A tryptophan on one strand of a bacterial cupin domain-containing protein marks the site studied here. The site also includes leucine, isoleucine and methionine side chains, loops bearing proline and histidine, and several charged residues.

The target sequence: MSMDRHVKEADGPMTEMLPGCHARFVHSDTMTVAHWKIDAGGEIPPHTHPHEQIVNLLEGTFEMRVGDDVFTMAPGDSVIVPGGVEHSALARTDVRCIDVFHPARDDYRI

The starting binder, a helical miniprotein of 65 residues: PEEFTERSFNRVVRKARVALMREGYRYDPENEPMMREIMRVAEEKFPGRFPDDELRERIKELFRI

Co-folded model of the target and the binder:
Amino acid sequence: MSMDRHVKEADGPMTEMLPGCHARFVHSDTMTVAHWKIDAGGEIPPHTHPHEQIVNLLEGTFEMRVGDDVFTMAPGDSVIVPGGVEHSALARTDVRCIDVFHPARDDYRI
Amino acid sequence: PEEFTERSFNRVVRKARVALMREGYRYDPENEPMMREIMRVAEEKFPGRFPDDELRERIKELFRI
Repeated sequence: MSMDRHVKEADGPMTEMLPGCHARFVHSDTMTVAHWKIDAGGEIPPHTHPHEQIVNLLEGTFEMRVGDDVFTMAPGDSVIVPGGVEHSALARTDVRCIDVFHPARDDYRI
Repeated sequence: PEEFTERSFNRVVRKARVALMREGYRYDPENEPMMREIMRVAEEKFPGRFPDDELRERIKELFRI
């Protein structure tokens, strides 16, 4: 059980997860939130995971493929990725986005 | 060698992944040359910690972004 409910951006540096793709993570017992900063040209290659995910774009232009569907996200947009569905993304500009996962991503606990 | 923790293992694998992708390896847990290189790096850092099949499965889990 976490004793700290207020998680600040200054609590630690982002981790480079993929070339040019940096994230920091916040976990509850049942959810994970990832704060992404992705350099222009950064790619999230095709992958799957059982966790359901909602991608929320804050800044930039982010192209996503979810299954056979392609979306070009603008700031304020959200994309739902059902559990088990293959997805990928390309940052056309510098991107900031927030991913929400359920259940919690144990593999993201650093 | 490095002292094993889940955190240190994940960091070693993640750093190897980033370096290999920068060298042009395709990001795919079925990319055998990439998998073998990550396994080699992990074994160097944590000698004898896992049998090869178990090490491979642990690395595959971390390919889930």

Every structure and every effect on binding below is computed, and none is measured. Each design adds substitutions to the incumbent, the best binder so far, and is compared with it.

Q: On the binder's first helix, Val18 rests against target Glu16, Leu18 and Pro19, while Arg22 touches Pro19 and forms a salt bridge with Glu16. What does V18K/R22W do?

A: It is predicted to destabilize the complex greatly, and no reliable bound arrangement emerges. Tryptophan cannot keep the salt bridge, and lysine probably fits poorly where a small nonpolar group sat.

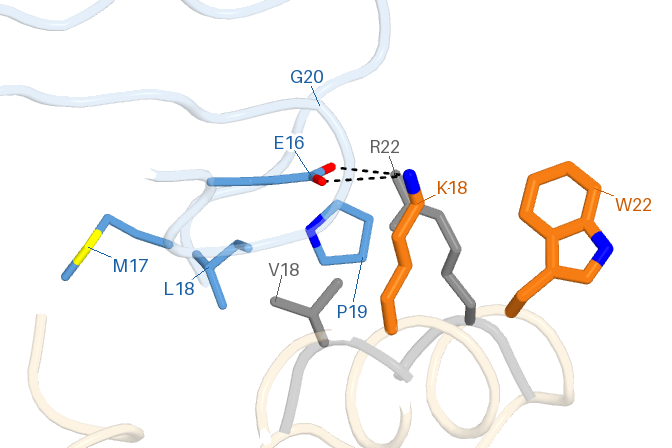
V18K/R22W near target Glu16, Leu18 and Pro19, with old side chains gray, new ones orange and target residues blue. Here and below, any dashes link polar atoms that lie close in one sampled model; a bond that most other predictions lack is treated as absent in the text.

Q: Binder Met21, also on the first helix, covers target Leu18 and Pro19. Glu61, on the third, grazes target Asp107. How does M21F/E61G fare?

A: The pair is predicted to destabilize the complex, leaving the binder's placement uncertain. A rigid ring may fit less well than flexible methionine, and glycine may loosen the third helix.

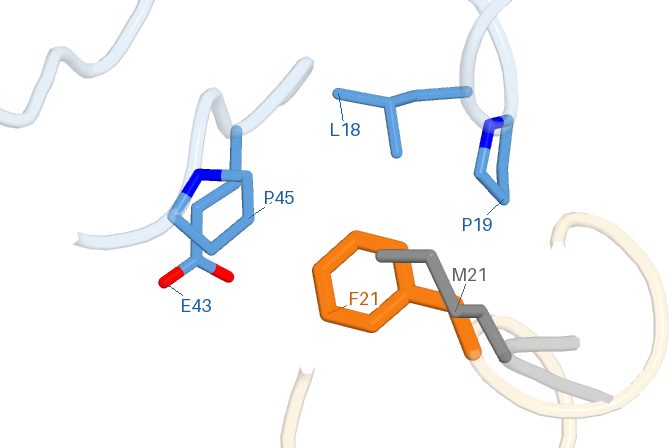
M21F beside target Leu18, Pro19 and Pro45.

Q: Binder Arg7, early in the first helix, leans on target Ile110. What happens when it changes along with Met21, in R7V/M21F?

A: Destabilization is again predicted, with no dependable pose. The shared phenylalanine falls under suspicion, although neither design tests it alone.

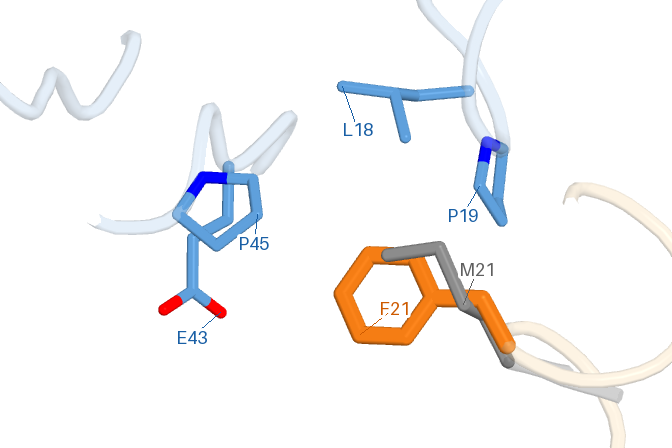
M21F with target Leu18, Pro19, Glu43 and Pro45.

Q: Binder Arg14 lies along target Thr15 and Met17, one helical turn from binder Val18. What comes of R14L/V18A?

A: This too is predicted to destabilize the complex, and the new contacts cannot be trusted. Both side chains shorten, so the helix plausibly covers less of the target strand.

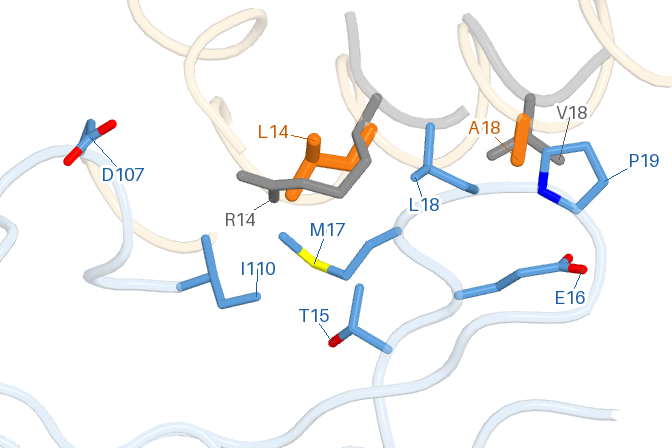
R14L/V18A against target residues Thr15 through Pro19.

Q: R14E/E61R/F63E changes the same arginine and two third-helix residues, Glu61 and Phe63, which brush target Asp107 and His47 respectively. What is the effect?

A: Strong destabilization is predicted, without a credible docking. Glutamate at binder position 14 may be repelled by target Glu16 and Asp107, while losing the phenylalanine could disturb the binder's own fold.

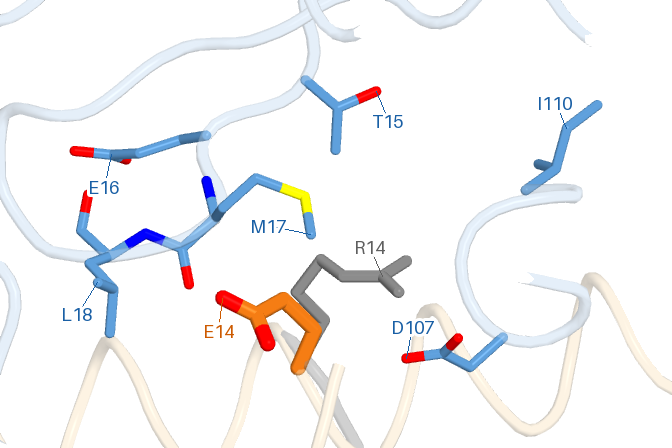
R14E laid onto the earlier design's pose, near target Thr15, Glu16, Met17 and Asp107.

Q: Binder Glu23 has no lasting target contact, while Tyr27, in the following loop, meets target Leu18 and Pro45. How does E23R/Y27H compare?

A: Predicted stability is essentially unchanged, so the starting binder remains the incumbent. His27 keeps the contact with Pro45 and gives up Leu18, suggesting that a smaller ring can serve in this setting.

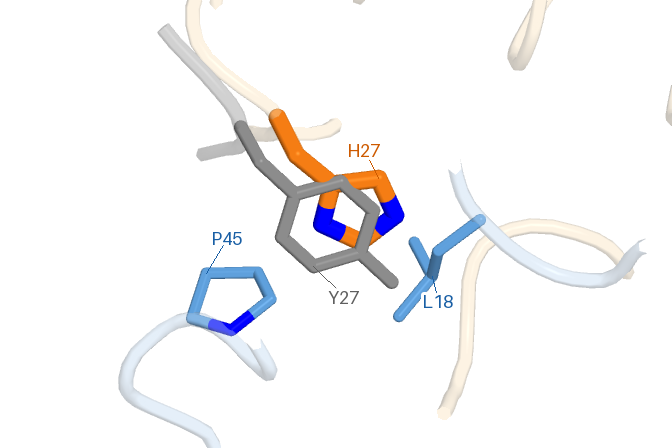
Y27H next to target Leu18 and Pro45.

Q: Binder Asn10, on the first helix, only just reaches target Asp107 and Ile110. Arg64, in the binder's tail, lies against target His49. What follows from N10R/R64A?

A: The pair is predicted to stabilize the complex, and this design becomes the incumbent. Arg10 rests on target Asp107 and hydrogen-bonds to the backbone of Arg109, while the backbone of Ala64 bonds to target Arg105. A long cation plausibly suits the acidic patch, and alanine may let the tail approach Arg105 without repulsion. Either could supply the gain.

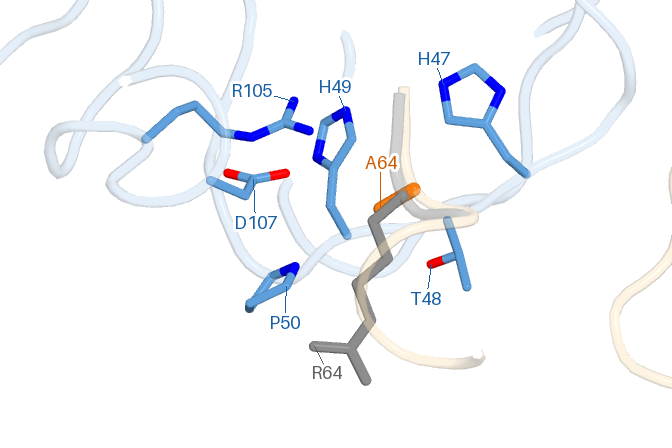
R64A among target His47, His49 and Arg105.

Q: R10K/E43R replaces that new arginine, along with Glu43, a second-helix residue with no regular target partner. What results?

A: Further stabilization is predicted, and both substitutions are carried forward. Binder Lys10 hydrogen-bonds to the backbones of target Asp106 and Arg109 and touches Asp107 and Ile110. This fuller engagement may explain the gain, though Arg43, still off the interface, could help indirectly.

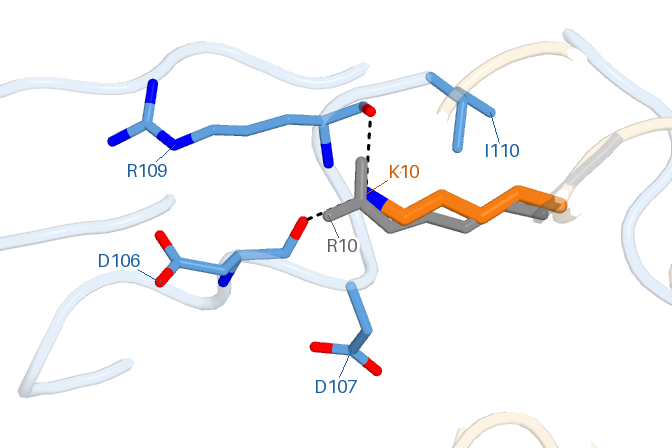
R10K with target Asp106, Asp107, Arg109 and Ile110.

Q: Binder Arg7 touches target Ile110, Lys10 holds those backbone bonds, and Ala64 bonds to target Arg105. What does R7S/K10Y/A64H do?

A: It is predicted to destabilize the complex severely. Ser7 and Tyr10 both touch Ile110, and His64 meets target His49, but the hydrogen bonds from positions 10 and 64 disappear. Their loss probably outweighs a new bond from binder Arg14 to the backbone of target Glu16.

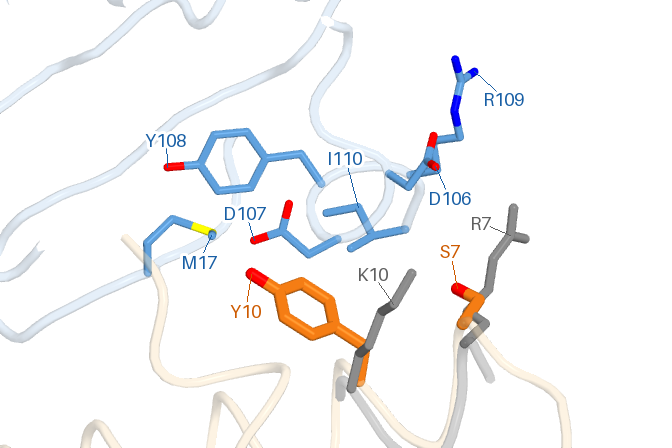
R7S/K10Y facing target residues Asp106 through Ile110.

Q: K10R/I59M exchanges Lys10 for arginine and alters Ile59, a third-helix residue without steady target contact. How does it fare?

A: A large destabilization is predicted. Arg10 now only skims target Asp106 and Arg109. Binder Arg7, Tyr27 and Ala64 also lose their contacts with target Ile110, Leu18 and Arg105 respectively. Such scattered losses suggest that the whole binder shifts.

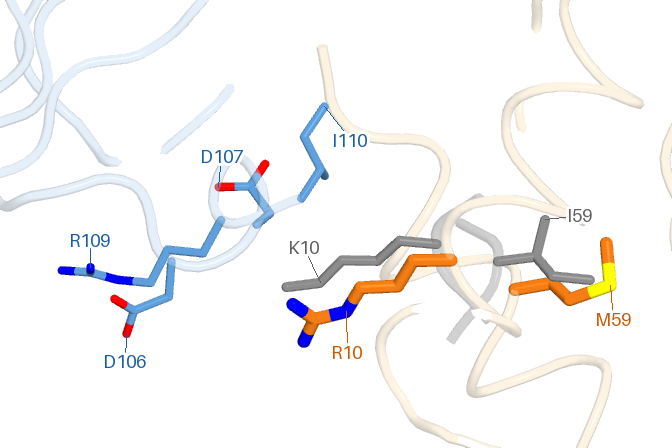
K10R/I59M, shown with target Asp106, Asp107, Arg109 and Ile110.

Q: Binder Arg17, on the first helix, hydrogen-bonds to the backbone of target Met17, and binder Phe63 lightly touches target His47. What about R17M/F63S?

A: The pair is predicted to destabilize the complex. The new methionine hardly reaches the target, and the serine has no steady partner. Binder Arg14 takes over the bond to target Met17, and Ile65 gains one to target Tyr108. However, binder Lys10 loses target Asp106 and Asp107, and Arg7 loses Ile110, which may account for the decline.

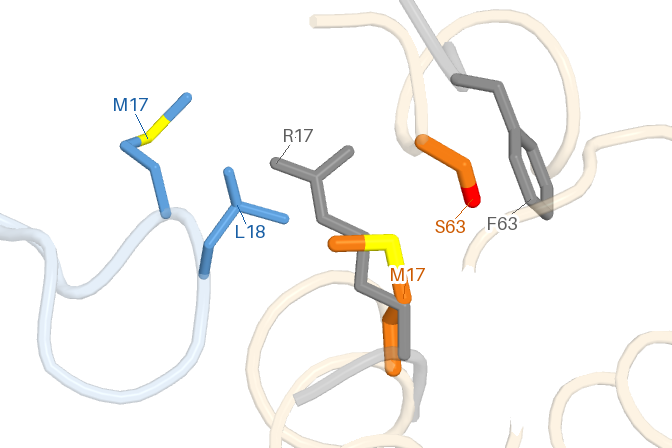
R17M/F63S, shown with target Met17 and Leu18.

Q: Binder Arg7, Arg14 and Val18 line one helical face, touching target Ile110 and the stretch from Thr15 to Pro19. What is expected of R7M/R14N/V18N?

A: The complex is predicted to be much less stable, with no convincing pose. Short, polar asparagines likely cover this largely nonpolar stretch poorly, and they are also weak helix formers.

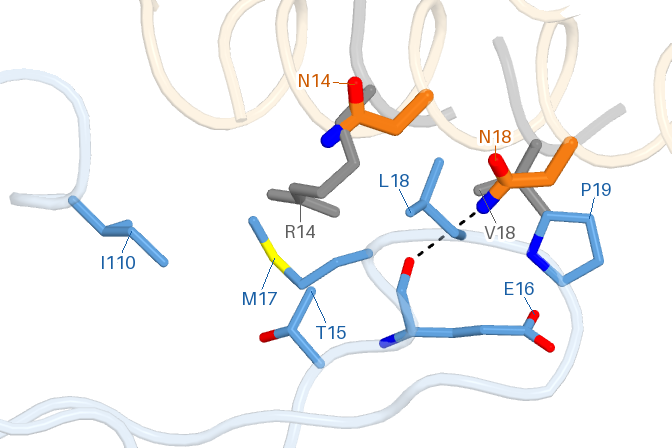
R14N/V18N opposite target residues Thr15 through Pro19.

Q: The binder's last residue, Ile65, nestles among target Leu18, Trp36, Ile44 and His47, with its backbone bonded to His47, His49 and Arg105. What happens in R14P/R17M/I65E, which also replaces both arginines contacting target Met17?

A: These substitutions are predicted to destabilize the complex sharply, and the binder cannot be placed reliably. Burying glutamate in a hydrophobic pocket should be costly, and proline probably disrupts the first helix. Their shares cannot be separated.

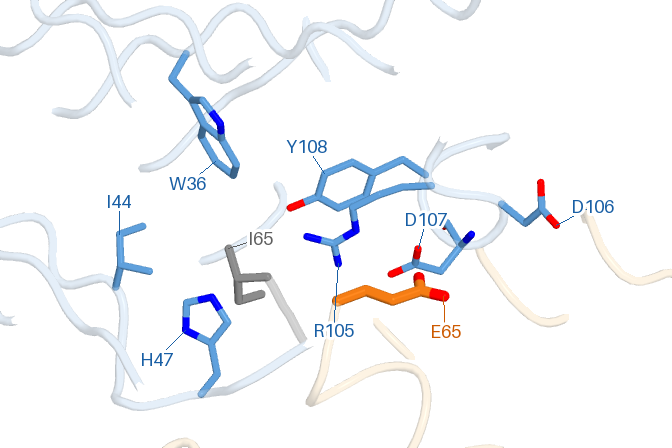
I65E laid onto the earlier design's pose, among target Trp36, Ile44, His47 and Arg105.

Q: In the incumbent, Lys10 and Arg17 still bond to the target's backbone, and Ile59 lies off the interface. What does K10R/R17M/I59M do?

A: It is predicted to stabilize the complex, and all three substitutions pass into the new incumbent. Arg10 touches target Asp107 and Ile110 and bonds to the backbone of Arg109. Neither new methionine steadily engages the target. Binder Arg14 leaves target Thr15 and bonds to the backbone of target Met17, which Val18 now also touches, and binder Arg11 reaches Ile110.

Only R17M separates this design from the much poorer K10R/I59M, so it makes the difference in this background. Removing Arg17 may free its backbone partner for Arg14 and let the helix settle. The same handover occurs in R17M/F63S without a net gain, so the benefit appears to depend on context.

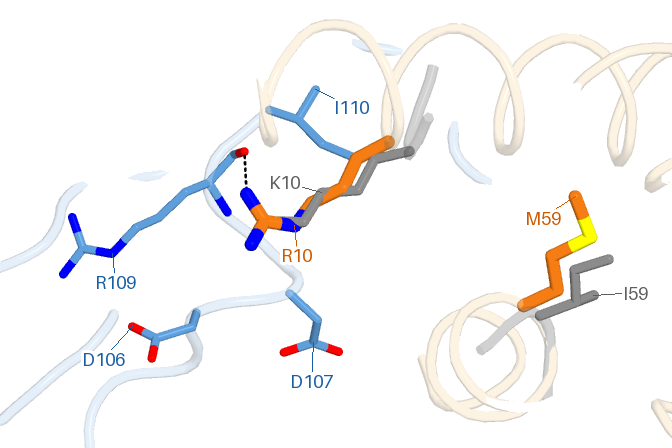
K10R/I59M in a view of target Asp106, Asp107, Arg109 and Ile110.

Q: Binder Arg7 rests on target Ile110, and Arg14 both touches and bonds to target Met17. How does R7E/R14Q turn out?

A: Marked destabilization is predicted. Gln14 keeps both interactions, but Glu7 only grazes target Arg109 and Ile110. In the tail, Ala64 loses its bond to target Arg105, and Ile65 loses a contact with target Met17. Reduced positive charge near the target's acidic residues may contribute.

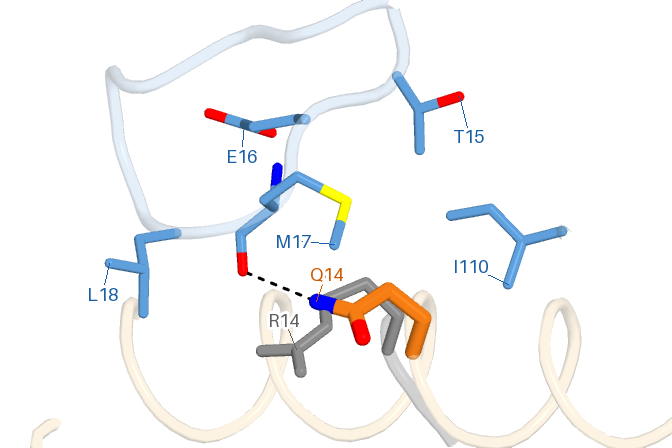
R14Q beside target Thr15, Glu16 and Met17.

Q: Binder Tyr27 spans target Leu18 and Pro45, and Ala64 bonds to target Arg105. What is the effect of Y27H/A64R?

A: The pair is predicted to destabilize the complex substantially. His27 loses steady contact, Arg64 lies against target Pro50, and Ile65 leaves target Trp36 and Met17 for Pro45. New contacts from binder Arg10 and Leu62 to target Asp106 and Asp107 do not compensate. Since Y27H is tolerated earlier, the bulky arginine displacing the tail is the likelier cause.

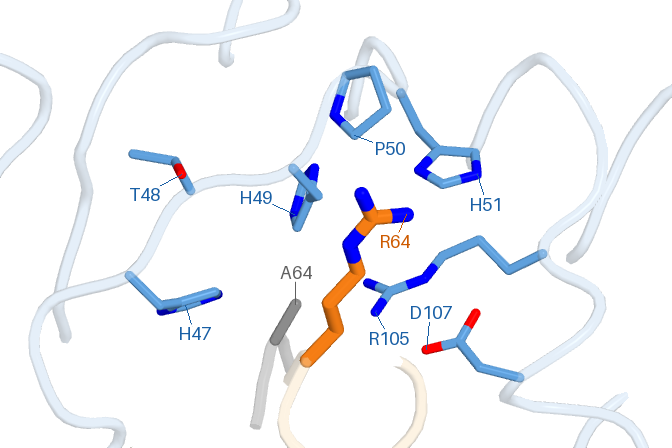
A64R near target His49, Pro50 and Arg105.

Q: Binder Val18 now touches every target residue from Glu16 to Pro19, while Pro33, on the second helix, has no steady partner. What does V18I/P33E bring?

A: The prediction is a steep loss of stability. Ile18 keeps the same neighbors, Glu33 stays clear, and Ile65 adds target Pro45. However, binder Arg10 loses target Asp107 and Arg109, and Arg11 loses Ile110. The extra bulk may lever the helix away, or replacing proline may alter the fold.

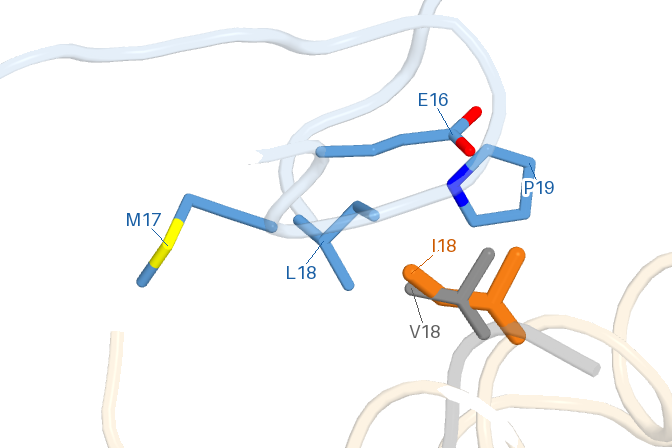
V18I against target Glu16, Met17, Leu18 and Pro19.

Q: Binder Arg7 contacts target Ile110, whereas Lys15, on the same helix, makes no lasting contact. How does R7E/K15Q compare?

A: Predicted stability stays about level, and the incumbent stands. Glu7 lies against target Arg109 and Ile110, binder Arg10 gains a bond to the backbone of target Asp106, and Val18 loses target Met17. This tolerance of glutamate points toward R14Q as the main liability in R7E/R14Q.

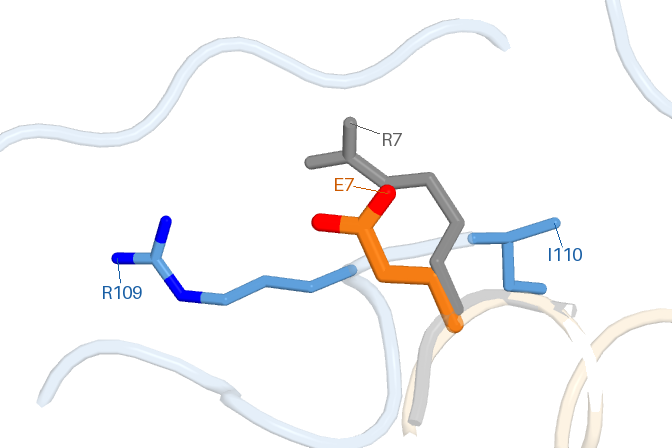
R7E alongside target Arg109 and Ile110.

The best design overall carries N10R/R17M/E43R/I59M/R64A. It is predicted to form a far more stable complex than the starting binder, with a confidently modelled interface.

Its sequence: PEEFTERSFRRVVRKAMVALMREGYRYDPENEPMMREIMRVAREKFPGRFPDDELRERMKELFAI

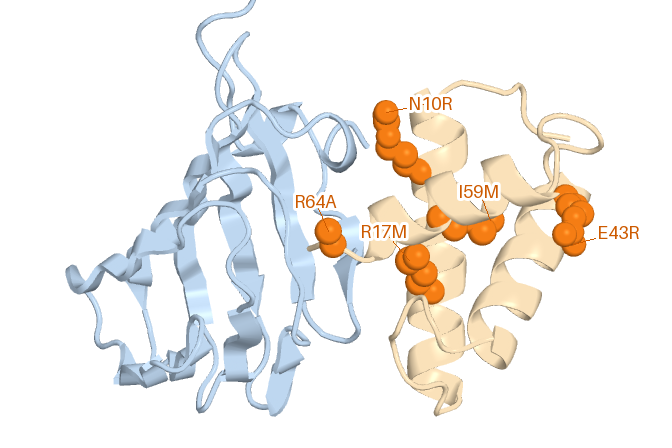
The whole final complex, with the target pale blue, the binder pale orange and side chains that differ from the start as orange spheres.

The predictions favor a binder that places a hydrophobic terminal residue, here Ile65, against target Leu18, Trp36 and Ile44, while its backbone bonds to His47, His49, Arg105 and Tyr108. A small neighbor, Ala64, appears to help seat this tail. Along the target stretch from Glu16 to Pro19, they favor compact Val18 and flexible Met21, flanked by Arg14 for a backbone hydrogen bond and Arg22 for a salt bridge, with Tyr27 reaching to target Pro45. Near target Asp106 through Ile110, they favor a long cation at binder position 10, either lysine or arginine depending on the surrounding sequence, supported by Arg11. Position 7 is more forgiving.

The predictions disfavor designs that put a charged side chain at binder position 65, place aromatic rings at 10, 21 or 22, restore bulk at 64, or replace Arg14 or Val18. These preferences are inferred from combined substitutions, and even residues without target contacts may change how the binder sits, so each is best judged across the whole interface.